# Recognition of an Arabidopsis FAS1 domain by an antibody Fv

The surface covered by this antibody ran from a helix bearing aliphatic and aromatic side chains, across a histidine-containing loop and neighboring strands, to the end of the target chain. It belonged to the FAS1 domain of fasciclin-like arabinogalactan protein 21 from Arabidopsis thaliana. Binding was never measured; all structures and outcomes here were computed.

Target sequence: TLFAIEDASFFNTSSLHPLFLKQLLHYHTLPLMLSMDDLLKKPQGTCLPTLLHHKSVQISTVNQESRTAEVNHVRITHPDMFLGDSLVIHGVIGPFSPL

Starting Fv: VH: EVQLVESGGGLVQPGGSLRLSCAASGFTIKYNFMNWVRQAPGKGLEWVGEIGSIYHDGTTHYAESVKGRFTISRDDSKNSLYLQMNSLKTEDTAVYYCARIDDIPDSGGGPHLFMDPWGQGTTVTVSS VL: DIVMTQTPLSLSVTPGQPASISCKSSQSLGLYFGFTDLNWVLQKPGQSPQRLIYEVSNRASGVPDRFSGSGSGTDFTLKISRVEAEDVGVYYCMQMKEDITFGQGTKLEIK

Predicted starting complex, target first:
């Protein structure tokens, strides 16, 4: 699953270091295929592995009635943006942070 | 209650082999990075190696001092971690601990990471 | 390998007095996302290691507030504001950025 960052201003702040871009991509990518339906079924507080070594994200908020969720307290704005056989993409409002 | 219990330590001659076990309870071992850490008599802690979760294809990494001689494995059906030690040397004499890498949820960001719990340790003595 | 260097290696403290332990890494433990995988572990006499501080400054559950951690980059510090008899043991810093490594340990004794 890939969480695509939709905040265009995040990418306007400079030429980004290649190592930073790799780490950013890996932290926003899970080795799991989770649709929005799958995410909404997870208990709130569930920690999910990422492709960044030793690093996880958490499903911080789940509301099945409104079909909304947050990961690391970042809102999913476009769930199921892409649903393929080997890849799922969701749009998120901004980058995940350990803050 | 989350617990780790090591077993299988003992006395072995140099060049011998020994297999340590670590039984986990209160959590499912395959979803975590698991580690072996050792402590020689009167010395500090030394990391031995790790095995990744099923999401990391169970990839192993080892300290240079044991690479090629030690093998970490996991049996998901027994919820247990293993350390196979071959070609043992006297400097391998230590208390061997298993430990879990755990995630701590955070109220403002992503999860924090630390090593918890630790087992009680099992003693390996390599002596003529 | 990231080398972790602790100073001092031994510390003898009068009860009620402060203690400070330094840990230096051979390379920065920071990631671009602000992660700093520097932990502190305590091994009391005759016991297994136990959690103390995670991610530089966060106290593990059950750790008294007289313990505090600080630092960034390559320089980290553990402080005990008022040492008590129960604080004796060996304190290790450890990094988890890459393959895990420990400092040499600092033995804390009561004078």
């Amino acid at each position: 699953t890939l969480f695509a960052i939709e905040d265009a201003s995040f990418f306007n702040t400079s030429s980004l270091h290649p190592l930073f871009l790799k780490q950013l991509l890996h932290y926003h990518t899970l080795p799991l295929m989770l649709s929005m339906d799958d995410l909404l079924k997870k208990p709130q507080g569930t920690c999910l592995p990422t492709l960044l070594h030793h690093k996880s994200v958490q499903i911080s908020t789940v509301n099945q009635e409104s079909r909304t969720a947050e990961v690391n307290h970042v809102r999913i704005t476009h769930p199921d943006m892409f649903l393929g056989d080997s890849l799922v993409i969701h749009g998120v409002i901004g980058p995940f942070s350990p803050l | 209650e989350v617990q780790l219990v090591e077993s299988g330590g003992g006395l072995v001659q140099p060049g011998g082999s020994l297999r340590l076990s670590c039984a986990a309870s209160g959590f499912t071992i395959k979803y975590n990075f698991m580690n072996w850490v050792r402590q020689a008599p009167g010395k500090g802690l030394e990391w031995v190696g790790e095995i990744g979760s099923i999401y990391h294809d169970g990839t192993t990494h080892y300290a240079e001092s044991v690479k090629g001689r030690f093998t970490i494995s996991r049996d998901d059906s027994k919820n247990s971690l293993y350390l196979q030690m071959n070609s043992l040397k006297t400097e391998d004499t230590a208390v061997y601990y298993c430990a879990r890498i755990d995630d701590i949820p955070d109220s403002g960001g992503g999860p924090h990471l630390f090593m918890d719990p630790w087992g009680q340790g099992t003693t390996v003595t390599v002596s003529s | 390998d990231i080398v972790m260097t602790q100073t001092p290696l031994s510390l003898s403290v009068t009860p009620g007095q402060p203690a400070s332990i330094s840990c230096k890494s051979s390379q920065s433990l920071g990631l671009y996302f602000g992660f700093t995988d520097l932990n502190w572990v305590l091994q009391k006499p005759g016991q297994s290691p136990q959690r103390l501080i995670y991610e530089v400054s966060n106290r593990a559950s059950g750790v008294p507030d007289r313990f505090s951690g600080s630092g960034s980059g390559t320089d980290f510090t553990l402080k005990i504001s008022r040492v008590e008899a129960e604080d004796v043991g060996v304190y290790y810093c450890m990094q988890m950025k890459e393959d895990i490594t420990f400092g040499q340990g600092t033995k804390l004794e009561i004078k």

Numbering is sequential along each chain and follows no antibody scheme. Antibody residues are marked heavy or light, and all others belong to the target.

In the starting model, CDR-L1 lay against the target helix from Leu19 to Tyr27 and reached Lys55. CDR-H3 crossed the strands at Cys47 and Ser56 to Gln58, while both chains converged on His54. A script chose the mutations, and each candidate was built on and compared with the current lead, the best design up to that point.

## 1. Heavy Phe33Leu

Heavy Phe33Leu scored level with the starting design and was not kept. In CDR-H1, the phenylalanine had rested against target His53 and His54, whereas leucine only grazed His54. Contacts also shifted in CDR-H2, perhaps compensating for the missing ring.

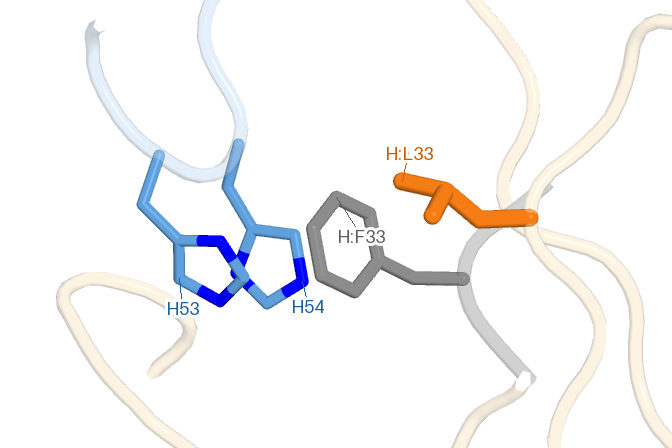
Heavy Phe33Leu is shown with the old side chain in gray, the new one in orange, and target His53 and His54 in blue. Here and below, any dashes link polar atoms that lie close in one sampled model; a bond that most other predictions lack is treated as absent in the text.

## 2. Light Phe35Tyr

Light Phe35Tyr was computed to be unfavorable and was dropped. This CDR-L1 phenylalanine had fitted among target Tyr27, Lys55 and Pro98. An added hydroxyl may have been hard to accommodate there, but the candidate could not be placed reliably enough to tell.

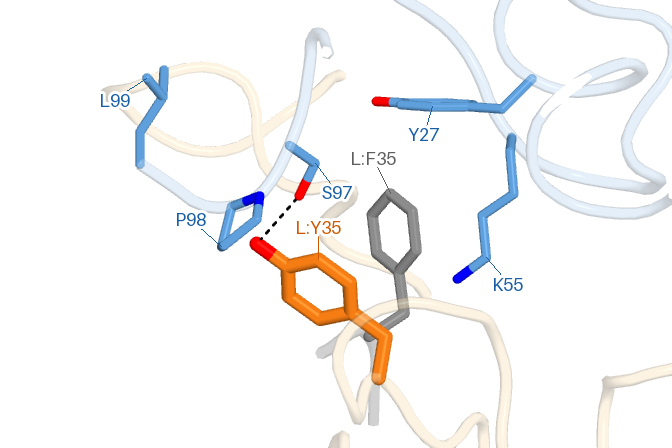
Light Phe35Tyr is shown with target Tyr27, Lys55 and Pro98.

## 3. Heavy Asp106Arg, heavy Gly108Ser and light Tyr32Met

Together, heavy Asp106Arg, heavy Gly108Ser and light Tyr32Met left predicted affinity about the same, and none was retained. Heavy Arg106 preserved the hydrogen bonds to target Gln58 and His73. These came from its backbone, which may explain why a charge reversal was tolerated. The backbone of heavy Ser108 also bonded to His73. Light Met32 covered His17, Leu19 and Phe20 as tyrosine had, but lost the backbone bond to Gln23.

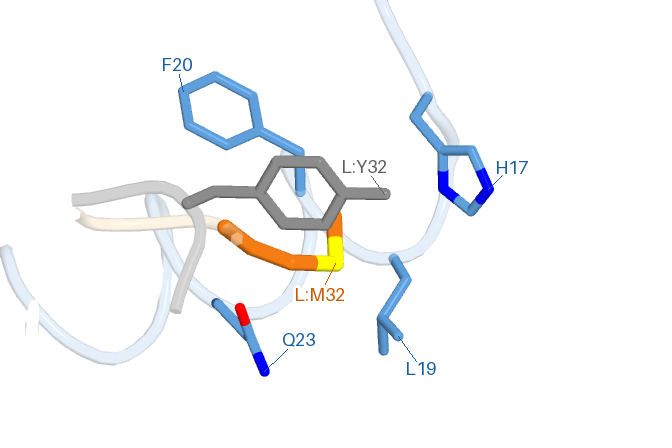
Light Tyr32Met appears beside target His17, Leu19, Phe20 and Gln23.

## 4. Light Phe35Leu

The light Phe35Leu candidate ranked lower than the starting design, which remained the current lead. No dependable pose emerged. Since both leucine and tyrosine fell short, the site between target Tyr27, Lys55 and Pro98 seemed to prefer a flat, wholly nonpolar ring.

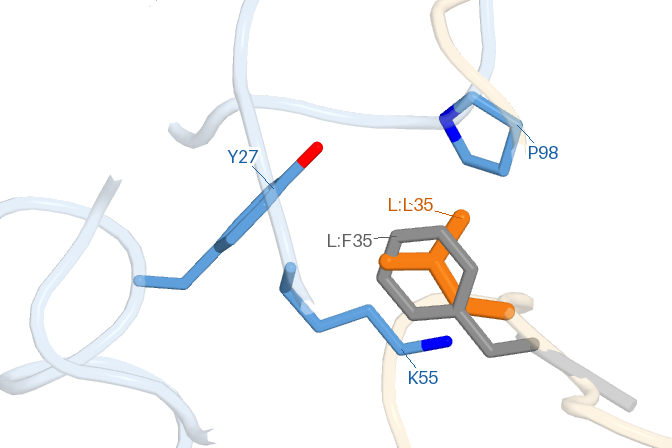
Light Phe35Leu is drawn with target Tyr27, Lys55 and Pro98.

## 5. Heavy Asp106Arg and light Asp37His

Predicted affinity decreased with heavy Asp106Arg and light Asp37His, and the pair was discarded. Light Asp37 had formed a salt bridge with target Lys55, which histidine could not reproduce. Because the arginine had been tolerated in candidate 3, loss of that bridge was the likelier cause, although the mutations were not separated and the new pose was uncertain.

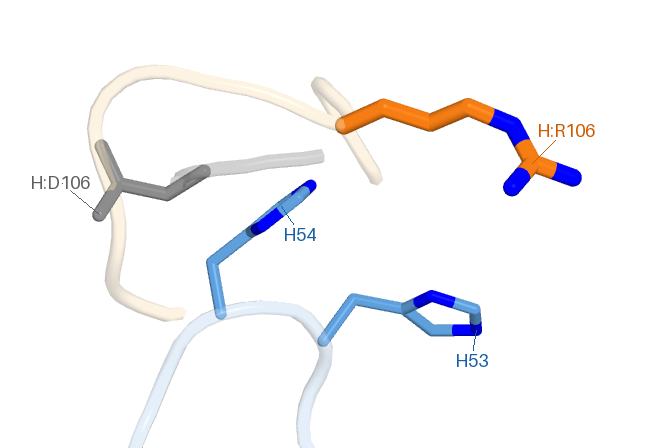
Heavy Asp106Arg is shown with target His53 and His54, with the old binder laid onto the new pose.

## 6. Heavy Ile101Glu, heavy Leu113Ala and light Phe33Ile

A candidate combining heavy Ile101Glu, heavy Leu113Ala and light Phe33Ile scored above the starting design and became the current lead. In CDR-H3, heavy Glu101 kept the packing against target His54 and added a hydrogen bond, a natural pairing of carboxylate and imidazole. Heavy Ala113 largely withdrew from that histidine.

In CDR-L1, light Ile33 stayed against Phe20, Gln23, Tyr27 and Leu52, gave up Pro98, reached Leu24 and bonded through its backbone to Ser97. This comparison could not divide the credit among the mutations.

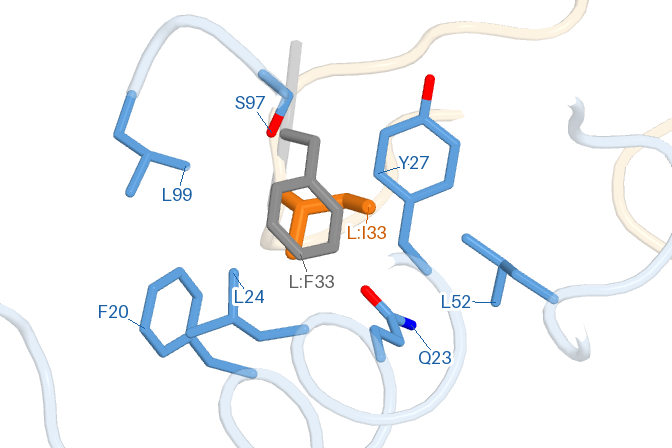
Light Phe33Ile is shown among target Phe20, Gln23, Leu24, Tyr27, Leu52 and Ser97.

## 7. Heavy Gly110Ile

Heavy Gly110Ile increased predicted affinity and was carried forward. The CDR-H3 glycine had only brushed target Tyr27, Asn72 and Phe96, while isoleucine settled against Pro98. Light Phe35 regained its own contact with that proline, and light Ile33 formed a main-chain hydrogen bond with Leu99. Better nonpolar coverage of the target's terminal segment probably outweighed a lost backbone bond from heavy Ser107 to His73.

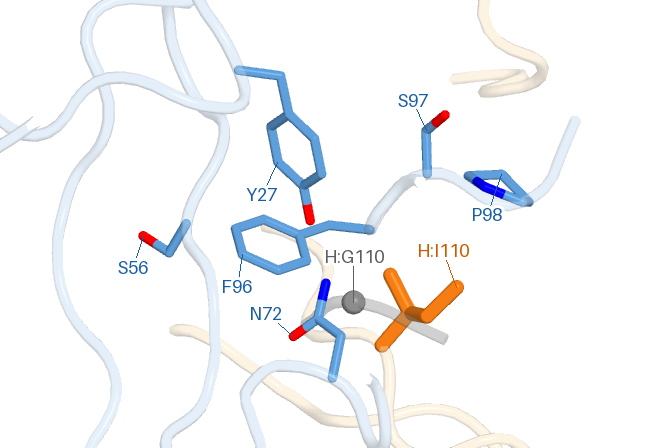
Heavy Gly110Ile appears with target Tyr27, Asn72, Phe96 and Pro98.

## 8. Heavy Pro105Lys

Heavy Pro105Lys was computed to be roughly neutral, so the current lead stood. Proline had scarcely reached target Gln58. Lysine extended from CDR-H3 along Gly45, Cys47 and Gln58, hydrogen bonding to Gln58 and the Gly45 backbone. Losses elsewhere, including the bond between light Ile33 and Leu99, may have canceled these gains.

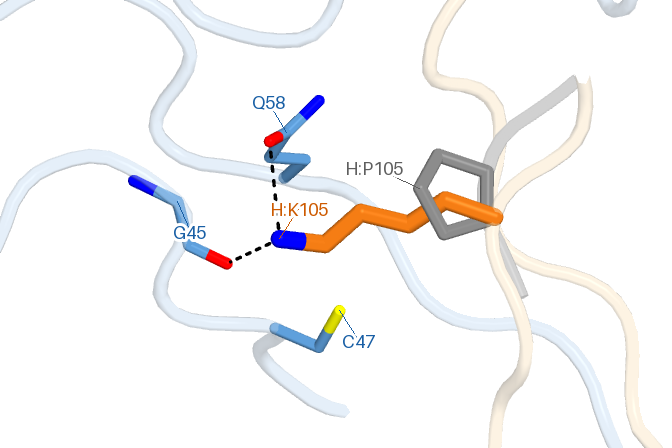
Heavy Pro105Lys is drawn beside target Gly45, Cys47 and Gln58.

## 9. Heavy Asp103Leu and light Tyr32Gln

With heavy Asp103Leu and light Tyr32Gln, the candidate ranked alongside the current lead and was set aside. Heavy Leu103 stayed on target Cys47 and replaced a hydrogen bond to Ser56 with simple packing. Light Gln32 lost His17 but retained Leu19, Phe20 and the backbone bond to Gln23. Neither original side chain appeared essential, unless opposing effects had balanced out.

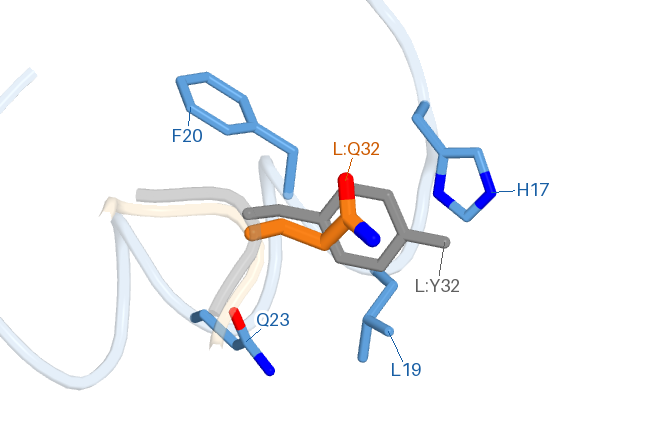
Light Tyr32Gln is shown with target His17, Leu19, Phe20 and Gln23.

## 10. Heavy Pro105Lys and light Lys97Gly

Pairing heavy Pro105Lys with light Lys97Gly made little difference to predicted affinity, and neither was adopted. Heavy Lys105 again bonded to target Gly45 and Gln58, and light Ile33 again lost its bond to Leu99. In CDR-L3, light Lys97 had lacked a stable partner on the target and glycine merely skimmed His53 and His54, suggesting a peripheral position.

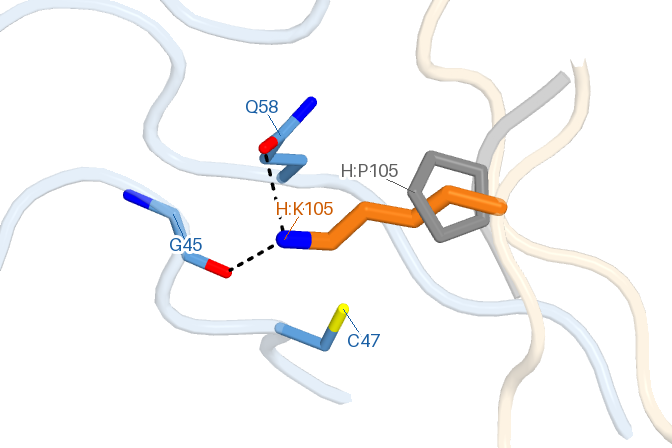
Heavy Pro105Lys appears with target Gly45, Cys47 and Gln58.

## 11. Light Leu31Trp

Light Leu31Trp was computed to be favorable and entered the current lead. Leucine at this CDR-L1 position had touched only target Gln23, whereas tryptophan also reached Leu52 and Lys55. The broad indole probably helped by spanning helix and loop, offering a flat face to the leucine and the aliphatic part of the lysine.

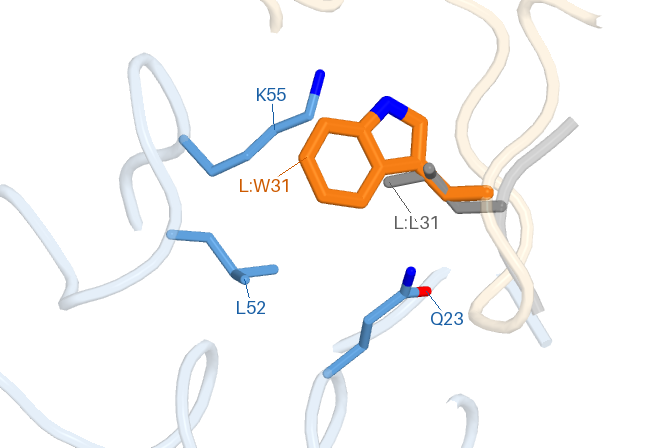
Light Leu31Trp is shown beside target Gln23, Leu52 and Lys55.

## 12. Light Ile33Phe

The reversion light Ile33Phe scored far below the current lead, so isoleucine stayed. The ring still contacted target Phe20, Leu24 and Tyr27, but packing against Gln23 and the main-chain bond with Leu99 disappeared. Other residues suffered too: heavy Ile110 lost Pro98, light Trp31 lost Leu52 and light Tyr32 lost Leu19. Phenylalanine had been accommodated in the starting design, but was perhaps too bulky once other positions had grown.

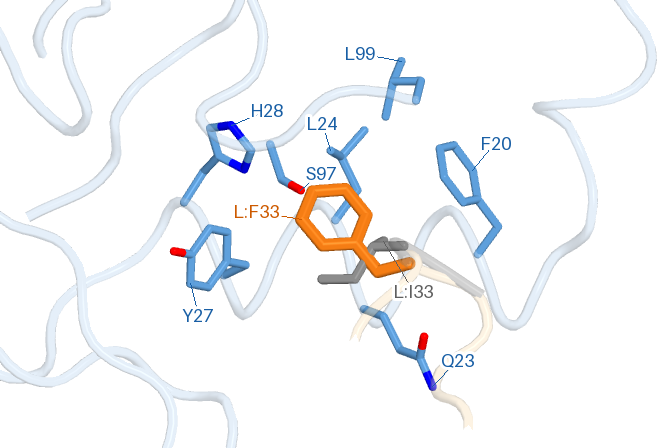
Light Ile33Phe is drawn among target Phe20, Gln23, Leu24, Tyr27, Ser97 and Leu99.

## 13. Heavy Asp103Ile and heavy Pro105Lys

Heavy Asp103Ile with heavy Pro105Lys ranked slightly higher, and both were kept. Heavy Ile103 remained against target Cys47 without the hydrogen bond to Ser56. Heavy Lys105 bonded to Gln58 and the Gly45 backbone, and this time light Ile33 held its contacts. The lysine had been neutral in an earlier background, so the small gain could not be assigned to either mutation alone.

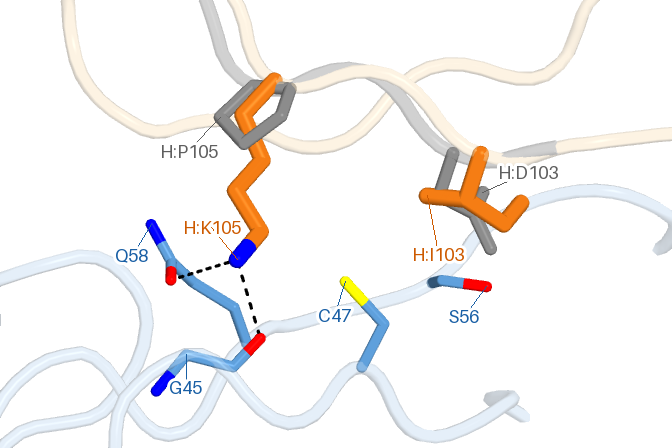
Heavy Pro105Lys and heavy Asp103Ile are shown with target Gly45, Cys47, Ser56 and Gln58.

## 14. Light Trp31Leu

Predicted affinity decreased on reverting with light Trp31Leu, and tryptophan was retained. Leucine kept target Gln23 but no longer reached Leu52 or Lys55, and heavy Ile110 slipped off Pro98. This mirrored candidate 11 and supported the inference that the indole's span mattered.

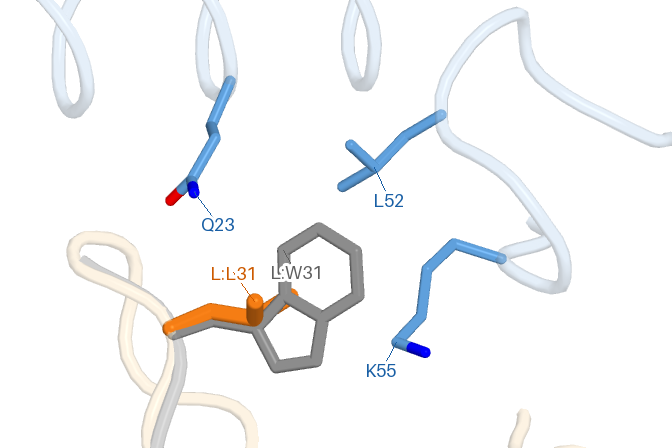
Light Trp31Leu appears beside target Gln23, Leu52 and Lys55.

## 15. Light Tyr32Met and light Asp37Tyr

The combination of light Tyr32Met and light Asp37Tyr was computed to be strongly unfavorable and was rejected. Its pose was too uncertain for contacts to be read. The methionine had been tolerated in candidate 3, so suspicion again fell on losing the salt bridge to target Lys55, here possibly compounded by the bulk of tyrosine.

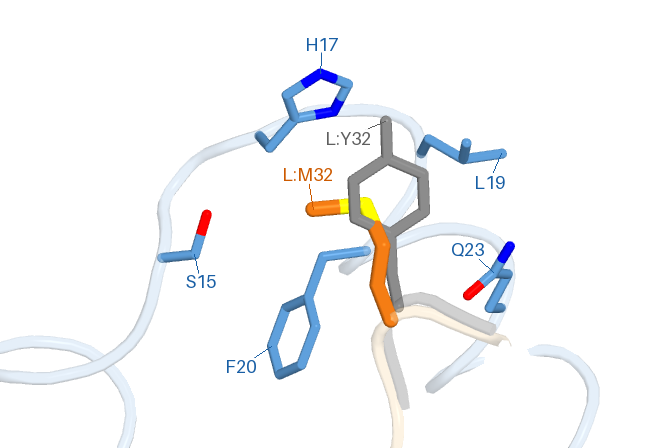
Light Tyr32Met is drawn with target Ser15, His17, Leu19, Phe20 and Gln23.

## 16. Light Trp31His

Light Trp31His scored below the current lead and went no further. Histidine held target Lys55 but lost Gln23 and Leu52, while light Ile33 lost its backbone bonds to Gln23 and Ser97. Aromatic character alone was apparently insufficient, since the smaller, more polar ring covered only part of the site.

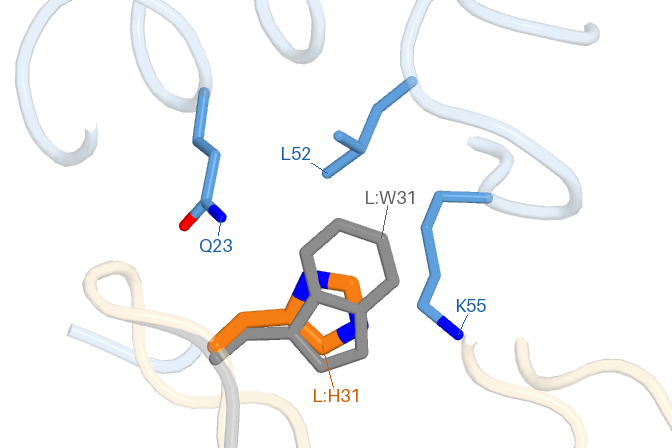
Light Trp31His is shown with target Gln23, Leu52 and Lys55.

## 17. Heavy Ile103Tyr

Heavy Ile103Tyr ranked about even with the current lead and was not adopted. Tyrosine leaned on target Ser56 where isoleucine had leaned on Cys47. Together with the aspartate and leucine variants, this suggested a position with little chemical preference.

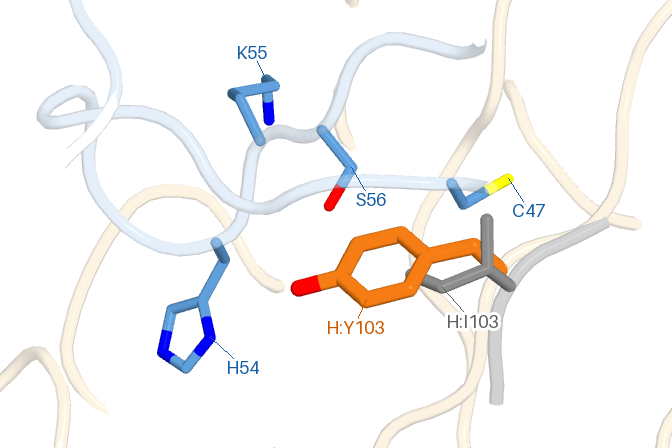
Heavy Ile103Tyr appears with target Cys47, His54, Lys55 and Ser56.

## The final design and what the predictions favor

Candidate 13 was the best overall and ranked far higher than the starting design, with moderate confidence in its predicted interface. It carried heavy Ile101Glu, Asp103Ile, Pro105Lys, Gly110Ile and Leu113Ala, together with light Leu31Trp and Phe33Ile.

Final Fv: VH: EVQLVESGGGLVQPGGSLRLSCAASGFTIKYNFMNWVRQAPGKGLEWVGEIGSIYHDGTTHYAESVKGRFTISRDDSKNSLYLQMNSLKTEDTAVYYCAREDIIKDSGGIPHAFMDPWGQGTTVTVSS VL: DIVMTQTPLSLSVTPGQPASISCKSSQSLGWYIGFTDLNWVLQKPGQSPQRLIYEVSNRASGVPDRFSGSGSGTDFTLKISRVEAEDVGVYYCMQMKEDITFGQGTKLEIK

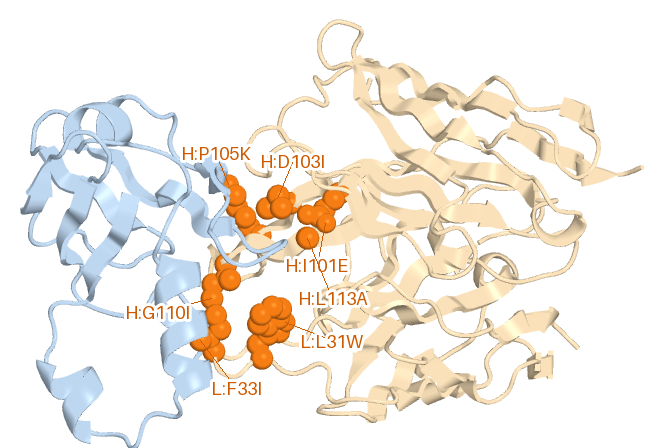
The final complex is shown with the target in pale blue, the binder in pale orange, and side chains that differ from the start as orange spheres.

The predictions favor a closely fitted CDR-L1: tryptophan at light 31 to span target Gln23, Leu52 and Lys55, isoleucine at light 33 against the helix, and phenylalanine at light 35 among Tyr27, Lys55 and Pro98. They also appear to favor aspartate at light 37 opposite Lys55, although that position was never changed alone.

In CDR-H3, they favor a branched nonpolar side chain at heavy 110 against Pro98. Glutamate at heavy 101 for His54 and lysine at heavy 105 for Gly45 and Gln58 supply plausible hydrogen bonds, but improved the ranking only alongside other mutations. Heavy 33, 103 and 106 and light 32 and 97 seem more permissive. The changes to avoid, by these predictions, are leucine or histidine at light 31, phenylalanine at light 33 in the remodeled interface, tyrosine or leucine at light 35, and probably loss of the negative charge at light 37.